An antibody binding this site had to cover a mostly helical surface of methionine, leucine and tyrosine side chains while also accommodating the charged and polar groups among them. The target was a tetratricopeptide repeat-containing protein from Picrophilus torridus, possibly a single domain of it, and the binder was an antibody Fv. Structures and binding effects alike were computed by a model rather than measured.

Target sequence: MNMYEILTNFEMSILMGDVDRSYKILDNAKEHYLKRGRDNNVAFIDNIIKFLQSELNAQELENELLQKKYRRLLLDDVSDYEDYIKSLVYYLEYSVSRYNIRYPYFDSKRANDVI

Starting design: VH: QVQLQQSGPGLVKPSGTLSLTCAVSGASISNFDFWSWVRQSPGRGLEWIGGIYYDGGAYYSPSLKSRVTMSVDQPKNQFSLHLTSVTAADTAVYYCARLQPSLDYWGQGTLVTVSS VL: DIQLTQSPSSLSVSVGDRVTITCRASQAINPALAWYQQKPGKAPKLLLYAIRILQSGVPSRFSGSGSGTDFTLTISSLQPEDFATYYCQHIQNGVFFGGGTKVEIK

A model of the two together, with the target as the first chain:
Amino acid sequence: MNMYEILTNFEMSILMGDVDRSYKILDNAKEHYLKRGRDNNVAFIDNIIKFLQSELNAQELENELLQKKYRRLLLDDVSDYEDYIKSLVYYLEYSVSRYNIRYPYFDSKRANDVI
Amino acid sequence: QVQLQQSGPGLVKPSGTLSLTCAVSGASISNFDFWSWVRQSPGRGLEWIGGIYYDGGAYYSPSLKSRVTMSVDQPKNQFSLHLTSVTAADTAVYYCARLQPSLDYWGQGTLVTVSS
Amino acid sequence: DIQLTQSPSSLSVSVGDRVTITCRASQAINPALAWYQQKPGKAPKLLLYAIRILQSGVPSRFSGSGSGTDFTLTISSLQPEDFATYYCQHIQNGVFFGGGTKVEIK
Repeated sequence: MNMYEILTNFEMSILMGDVDRSYKILDNAKEHYLKRGRDNNVAFIDNIIKFLQSELNAQELENELLQKKYRRLLLDDVSDYEDYIKSLVYYLEYSVSRYNIRYPYFDSKRANDVI
Repeated sequence: QVQLQQSGPGLVKPSGTLSLTCAVSGASISNFDFWSWVRQSPGRGLEWIGGIYYDGGAYYSPSLKSRVTMSVDQPKNQFSLHLTSVTAADTAVYYCARLQPSLDYWGQGTLVTVSS
Repeated sequence: DIQLTQSPSSLSVSVGDRVTITCRASQAINPALAWYQQKPGKAPKLLLYAIRILQSGVPSRFSGSGSGTDFTLTISSLQPEDFATYYCQHIQNGVFFGGGTKVEIK
């Protein structure tokens, strides 16, 4: 399980409105990398968690994830790292900040019933 | 290389049940993979039916939710579609596919005809 | 439900032409938009995901752009193997497809 696969699965669970599954994906990934001493993978995931907990805003998250130390986590799986991170942060901000009127899918209980 | 192989009958009587199975090979199914069914009728576009996670969490299109169920057979690395009370409107080519977050691997397709 | 409207429904083109296909959403959508190519008798093939990211093995003549409600697939110089029907697809609380655009070689 590499970082690209983790982020893809996480994105999928958010898009389907399964917040409980998305939370489990991040927790399991963090535990996996902690056990292996992969500090940069853990820090990458922690920044996403901080954004989801409102401890970071979207610009702070983007700035943090664009650091050079994180490029290697996705080097083999994405063709344009900067574009990938900007798309990821844009997607996360849409999912969090607009969920009730335009994107109510962040309400995971109702999204599970719709899908 | 991941491959999806479909099986199931291509002819179903009206009011009967459409049943299809998709076998996954070339990789282990992850608990995070979302296995979907999509259909395409002649002259119509593509229609998502629903999907299921490997652990059994299933999500169905609102328009079909009352008639559809999906299941996973973990030992066989297979997932299945059941659509009840079929009519001629359910005649279509049915595909299984992995949604992650786009449909990156597809089965070969099965034409299912609903005819008396 | 989000409706995806593709235009044109079909077009006839020559090898080497620049082709643009439009996908319009009935309301603003997140960037989980994908494009597929389908040839007769075959399953669809993923071309692009997340609006503009090329799937592995897809030629660089394919590109995607757009935001909000308006998205495009562009083929910069059409090749004979690009004769197909193209679909856009979006996911948010369900999966939604466009009606397709058939690209015919003139």

Antibody residues carry H: or L: for the heavy or light chain and are numbered sequentially along each chain. Residues without a prefix belong to the target. Each variant was compared with the parent sequence, meaning the best design up to that point.

The first mutation was H:F32D in CDR-H1, where the phenylalanine had rested against M1 and N9. The variant was predicted to bind far more avidly than the starting design and became the parent sequence. The aspartate lay against N9 and I25, and H:Y59 gained contact with M16. A small polar side chain may have suited the neighborhood of N9 and R21 better than a ring, although no new salt bridge appeared to explain the gain.

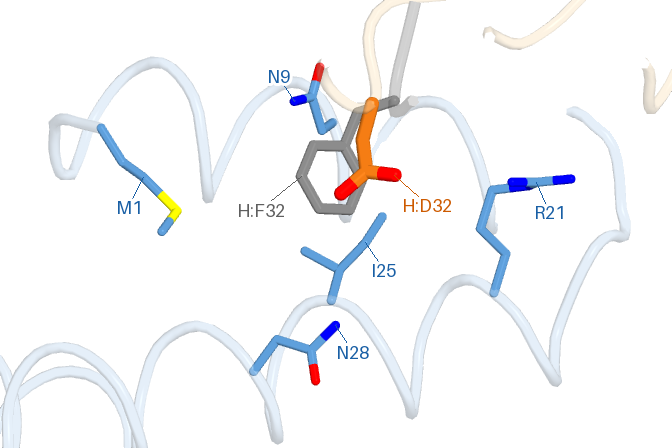
H:F32D near target M1, N9, R21 and I25, with the old side chain gray, the new one orange and target residues blue. The close-ups each come from a single predicted structure, whose polar contacts are dashed; the text follows the consensus of the predictions, so the two can differ.

H:D55G changed a CDR-H2 aspartate that formed a salt bridge with R21. With this mutation, predicted affinity fell sharply. The glycine made no lasting contact with the target, and H:D32 lost I25. Leaving R21 without its charge partner was the likely cost.

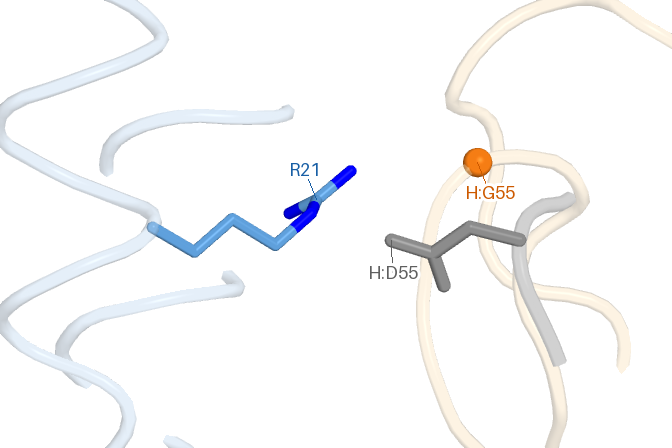
H:D55G beside target R21.

In CDR-L3, L:N93L replaced an asparagine whose backbone hydrogen-bonded to the backbone of L15. What the model showed was much looser binding. The leucine kept that bond and added contact with Y99, but H:D32 lost I25 and H:P101 lost M12. Fitting a branched hydrophobic side chain here may have disturbed the heavy chain's seating.

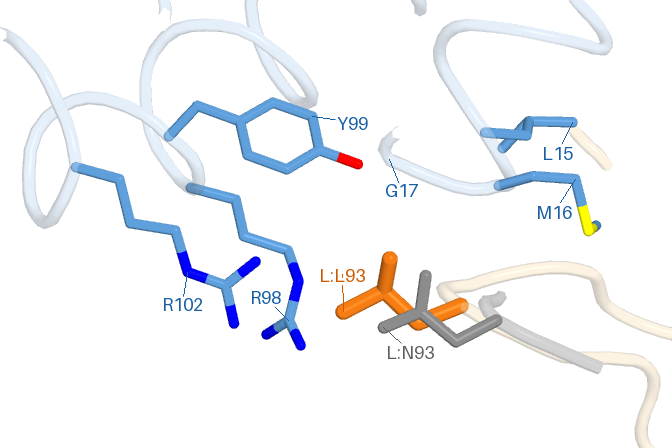
L:N93L among target L15, M16, R98 and Y99.

The next variant was H:L99I+L:N30F+L:P31D. In CDR-H3, H:L99 had touched M12. In CDR-L1, L:N30 had touched Y94, while L:P31 lay against Y90 and Y91 and made a backbone hydrogen bond to Y91. Together, the mutations appeared to leave predicted affinity lower. The isoleucine kept M12 and the phenylalanine reached Y90, Y91 and Y94, but the aspartate had no stable contact. H:P101 lost M12 and L15, and L:A32 lost L15. Exchanging a proline ring for a charge beside tyrosines could have hurt, but no mutation was tested alone.

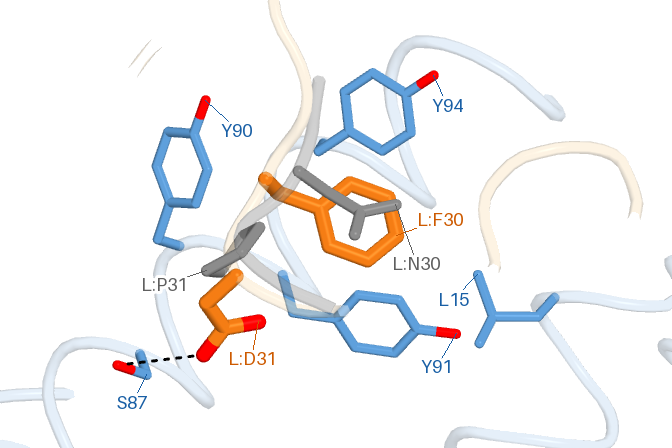
L:N30F+L:P31D near target Y90, Y91 and Y94, with the old binder laid onto the new pose.

L:N93W put a tryptophan at the position whose backbone paired with L15. This variant was expected to bind far less avidly than the parent sequence. The model could not place it on the target with confidence, so its contacts were unknown. An indole was probably too bulky for so close an approach of the two backbones.

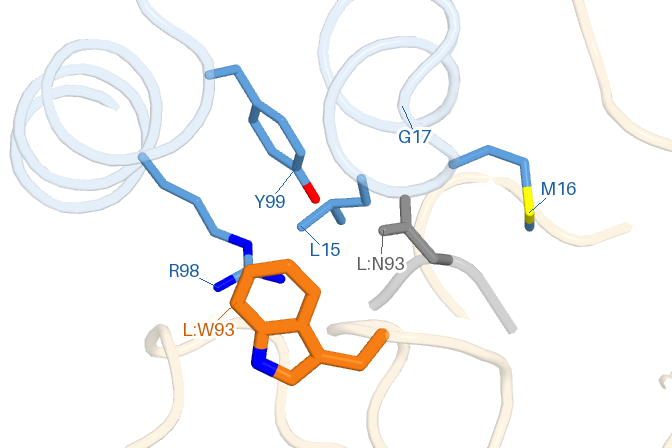
L:N93W laid onto the earlier design's pose, near target L15, M16, R98 and Y99.

H:Q100W replaced a CDR-H3 glutamine that hydrogen-bonded to T8 and N9 in the parent sequence. Computed affinity dropped steeply, and no reliable binding geometry emerged. A rigid, largely nonpolar ring would presumably have struggled to reach the polar groups on this helix as a flexible chain could.

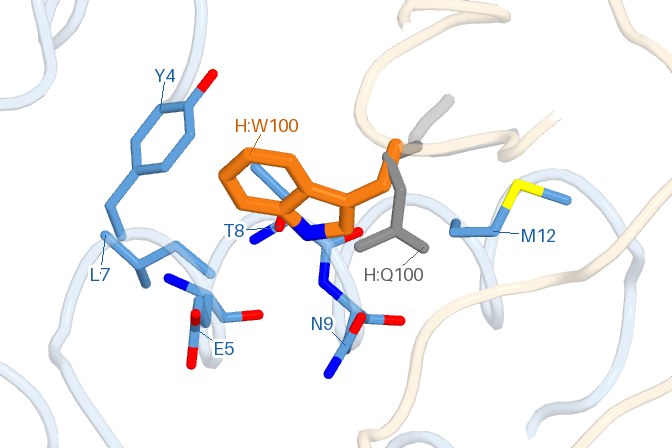
H:Q100W laid onto the earlier design's pose, near target E5, T8, N9 and M12.

With L:N30R, arginine took the place of the asparagine lying against Y94. The prediction was for much looser binding. The arrangement of the complex was again uncertain, leaving the cause open. A long, positive side chain may have fitted poorly among the tyrosines or come too near R98.

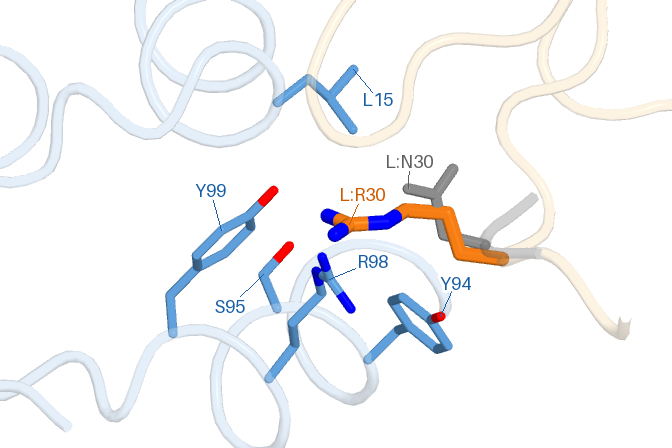
L:N30R laid onto the earlier design's pose, near target Y94, R98 and Y99.

H:Y53Q exchanged the CDR-H2 tyrosine that lay against R21. This seemed to leave modelled affinity far lower. The glutamine still touched R21 and hydrogen-bonded to it, and H:D32 gained a salt bridge to the same arginine. However, H:P101 lost L15 and L:I91 lost M16. The added polar contacts apparently could not make up for an aromatic face against the arginine and for the lost hydrophobic packing.

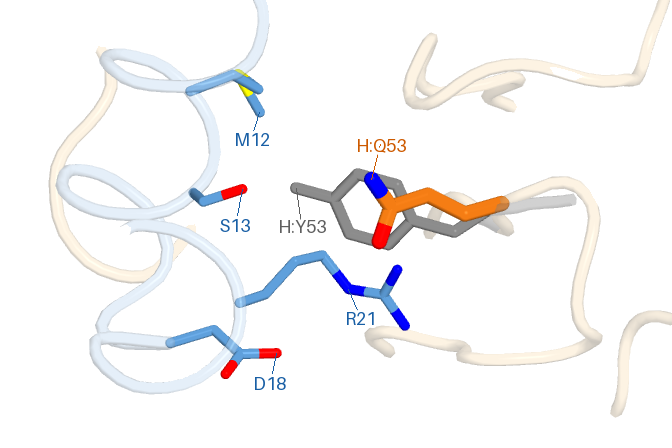
H:Y53Q near target M12, S13, D18 and R21.

H:Y53R+L:Q92R+L:N93M altered the tyrosine against R21, a CDR-L3 glutamine against R98, and the asparagine paired with the L15 backbone. The variant was predicted to bind far less avidly than the parent sequence. The antibody shifted on the target. H:R53 hydrogen-bonded to S13 and the N9 backbone but sat close to the like charge of R21. L:R92 formed a salt bridge with E11, and L:M93 lay against Y91 and Y94 without the bond to L15. H:D32 lost N9 and I25, and framework H:W48 lost M16. Repulsion and the broken backbone pairing were both plausible causes, but the mutations' effects could not be separated.

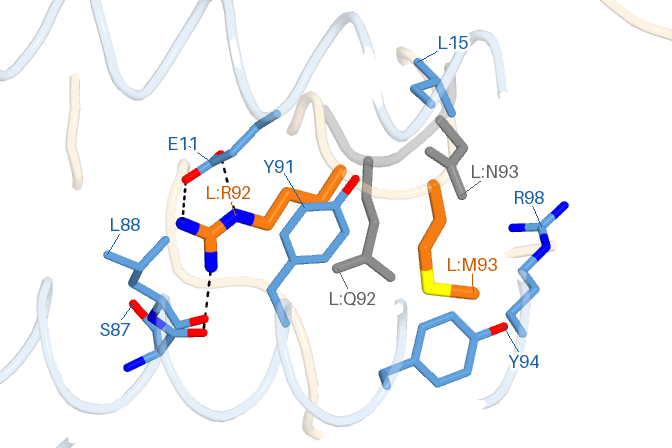
L:Q92R+L:N93M near target E11, L15, Y91 and Y94, with the old binder laid onto the new pose.

H:L99Y enlarged the CDR-H3 leucine that touched M12. Predicted affinity declined steeply. The tyrosine still touched M12, and new hydrogen bonds formed from L:Y49 to Y4 and from L:Q92 to Y94, but H:P101 lost both M12 and L15. The larger ring probably pushed the loop away from this hydrophobic patch.

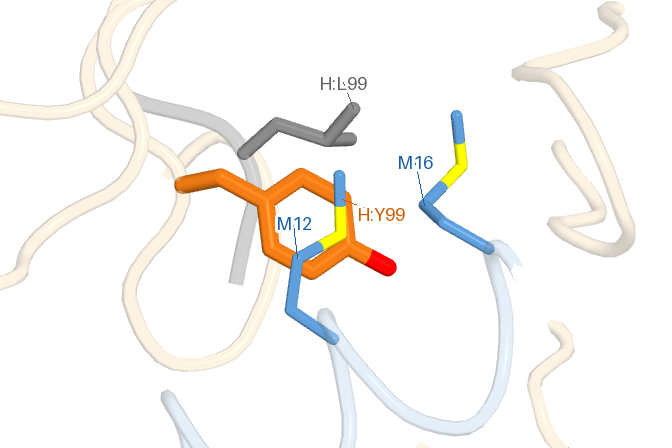
H:L99Y beside target M12 and M16.

H:Y59A shortened a CDR-H2 tyrosine that covered M16 and D18 and hydrogen-bonded to D18. What the calculation showed was much looser binding. The alanine only grazed M16 and no longer reached D18, suggesting that a methyl group was too short to cover this surface.

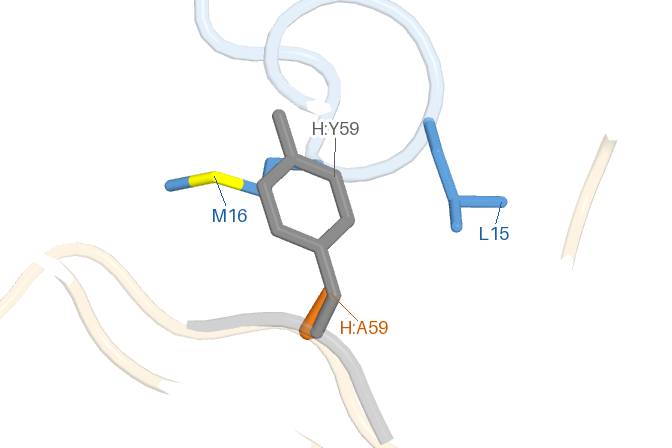
H:Y59A near target L15 and M16, with the old binder laid onto the new pose.

H:D55Y placed a tyrosine where the aspartate paired with R21. It appeared to leave computed affinity far lower. The ring scarcely met R21, while H:D32 took up a salt bridge with that arginine and lost I25. As with glycine, the position seemed to need its negative charge, and a bridge from elsewhere did not compensate.

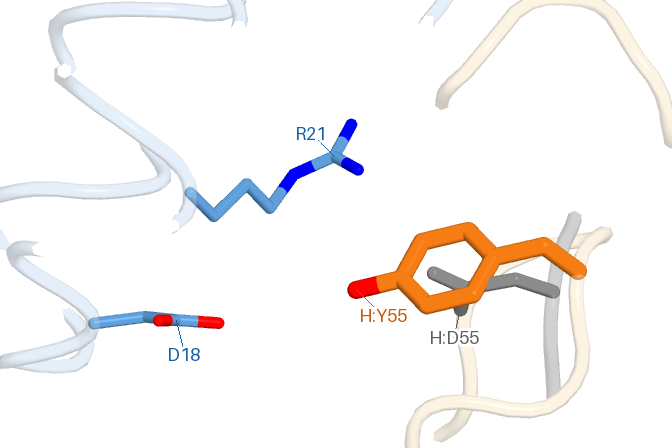
H:D55Y near target D18 and R21.

H:Y59H+H:Q100R+L:N93G changed the tyrosine on M16 and D18, the glutamine bonded to T8 and N9, and the asparagine paired with L15. The variant was expected to bind more avidly than the parent sequence, and all three mutations were carried forward. The histidine preserved the tyrosine's contacts, including the hydrogen bond to D18. The arginine lay along E5 and N9 and hydrogen-bonded to T8. The glycine kept the L15 pairing and added a backbone hydrogen bond to Y99, while L:N30 gained Y90. A flexible cation near E5 and a closer approach by CDR-L3 could each have helped, but the gain belonged to the combination.

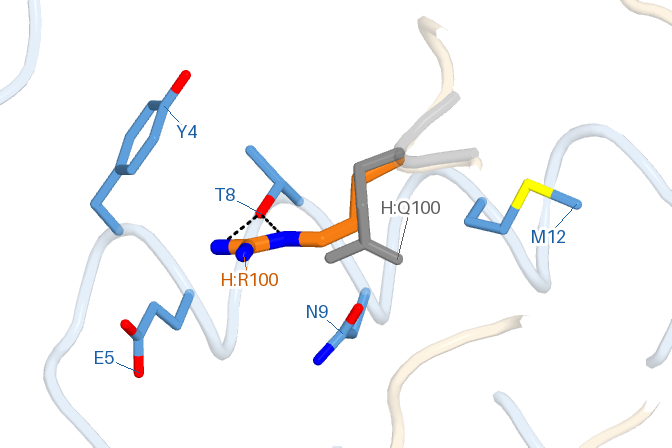
H:Q100R, one of the variant's mutations, near target E5, T8, N9 and M12.

H:H59M replaced the histidine that covered M16 and D18 and hydrogen-bonded to D18. Predicted affinity was roughly preserved, and the parent sequence kept its histidine. The methionine touched both residues without the hydrogen bond, while new bonds appeared from H:Y54 to K24 and from the H:D32 backbone to N9. Taken with the alanine result, this suggested that covering the surface mattered more than bonding to D18, though the new bonds may have offset a loss.

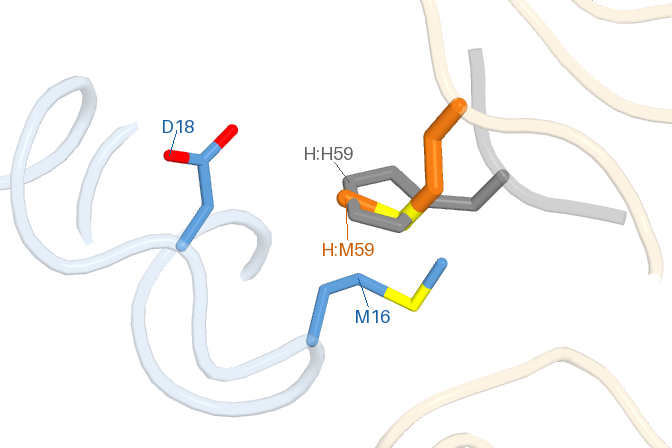
H:H59M beside target M16 and D18.

H:L99G removed the leucine side chain that touched M12. The model showed tighter binding, and this variant became the parent sequence. The glycine only brushed M12 and L:I91 lost M12 and M16, while L:P31 gained S87. These contacts did not readily explain the improvement. Given the tyrosine result, less bulk may have let CDR-H3 settle more comfortably.

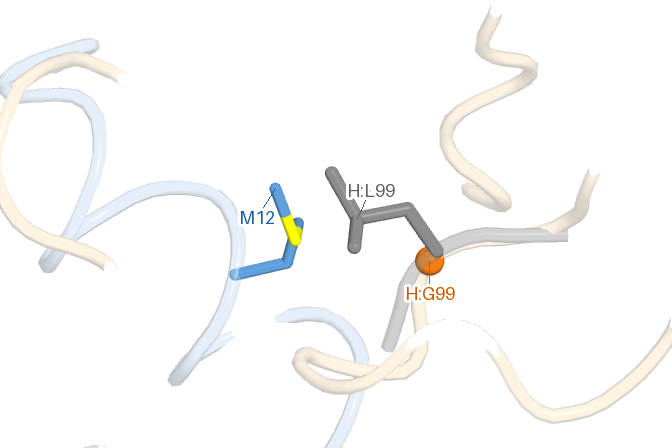
H:L99G beside target M12.

The best design overall was H:F32D+H:Y59H+H:L99G+H:Q100R+L:N93G. It was predicted to bind far better than the starting design, and its interface was modelled with confidence.

Final design: VH: QVQLQQSGPGLVKPSGTLSLTCAVSGASISNDDFWSWVRQSPGRGLEWIGGIYYDGGAHYSPSLKSRVTMSVDQPKNQFSLHLTSVTAADTAVYYCARGRPSLDYWGQGTLVTVSS VL: DIQLTQSPSSLSVSVGDRVTITCRASQAINPALAWYQQKPGKAPKLLLYAIRILQSGVPSRFSGSGSGTDFTLTISSLQPEDFATYYCQHIQGGVFFGGGTKVEIK

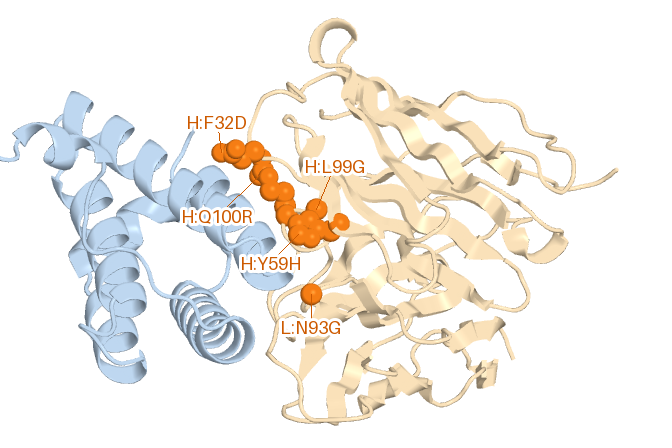
The whole final complex, with the target pale blue, the binder pale orange and the side chains that differ from the start as orange spheres.

The predictions favored keeping the hydrophobic patch of M12, L15 and M16 covered, as H:F34, H:W48, H:P101, L:A32 and L:I91 did in the final design. They preferred glycine to leucine or tyrosine at H:99 beside that patch. At H:59 they called for enough length to span M16 and D18, whether from tyrosine, histidine or methionine. R21 was best served by an aromatic ring at H:53 together with a carboxylate at H:55.

Near N9, the predictions favored aspartate over phenylalanine at H:32, and a flexible hydrogen-bonding side chain at H:100, with arginine supported only in combination. On the light chain, they favored retaining L:N30 and L:P31 against the tyrosines, and asparagine or glycine at L:93 with its backbone paired to L15. The changes to avoid were hydrophobic bulk at L:93, large rings at H:99 or H:100, arginine at L:30, truncation to alanine at H:59, and loss of either the ring or the charge that met R21. New hydrogen bonds and salt bridges did not rescue predicted binding in variants where H:P101 lost its hold on L15.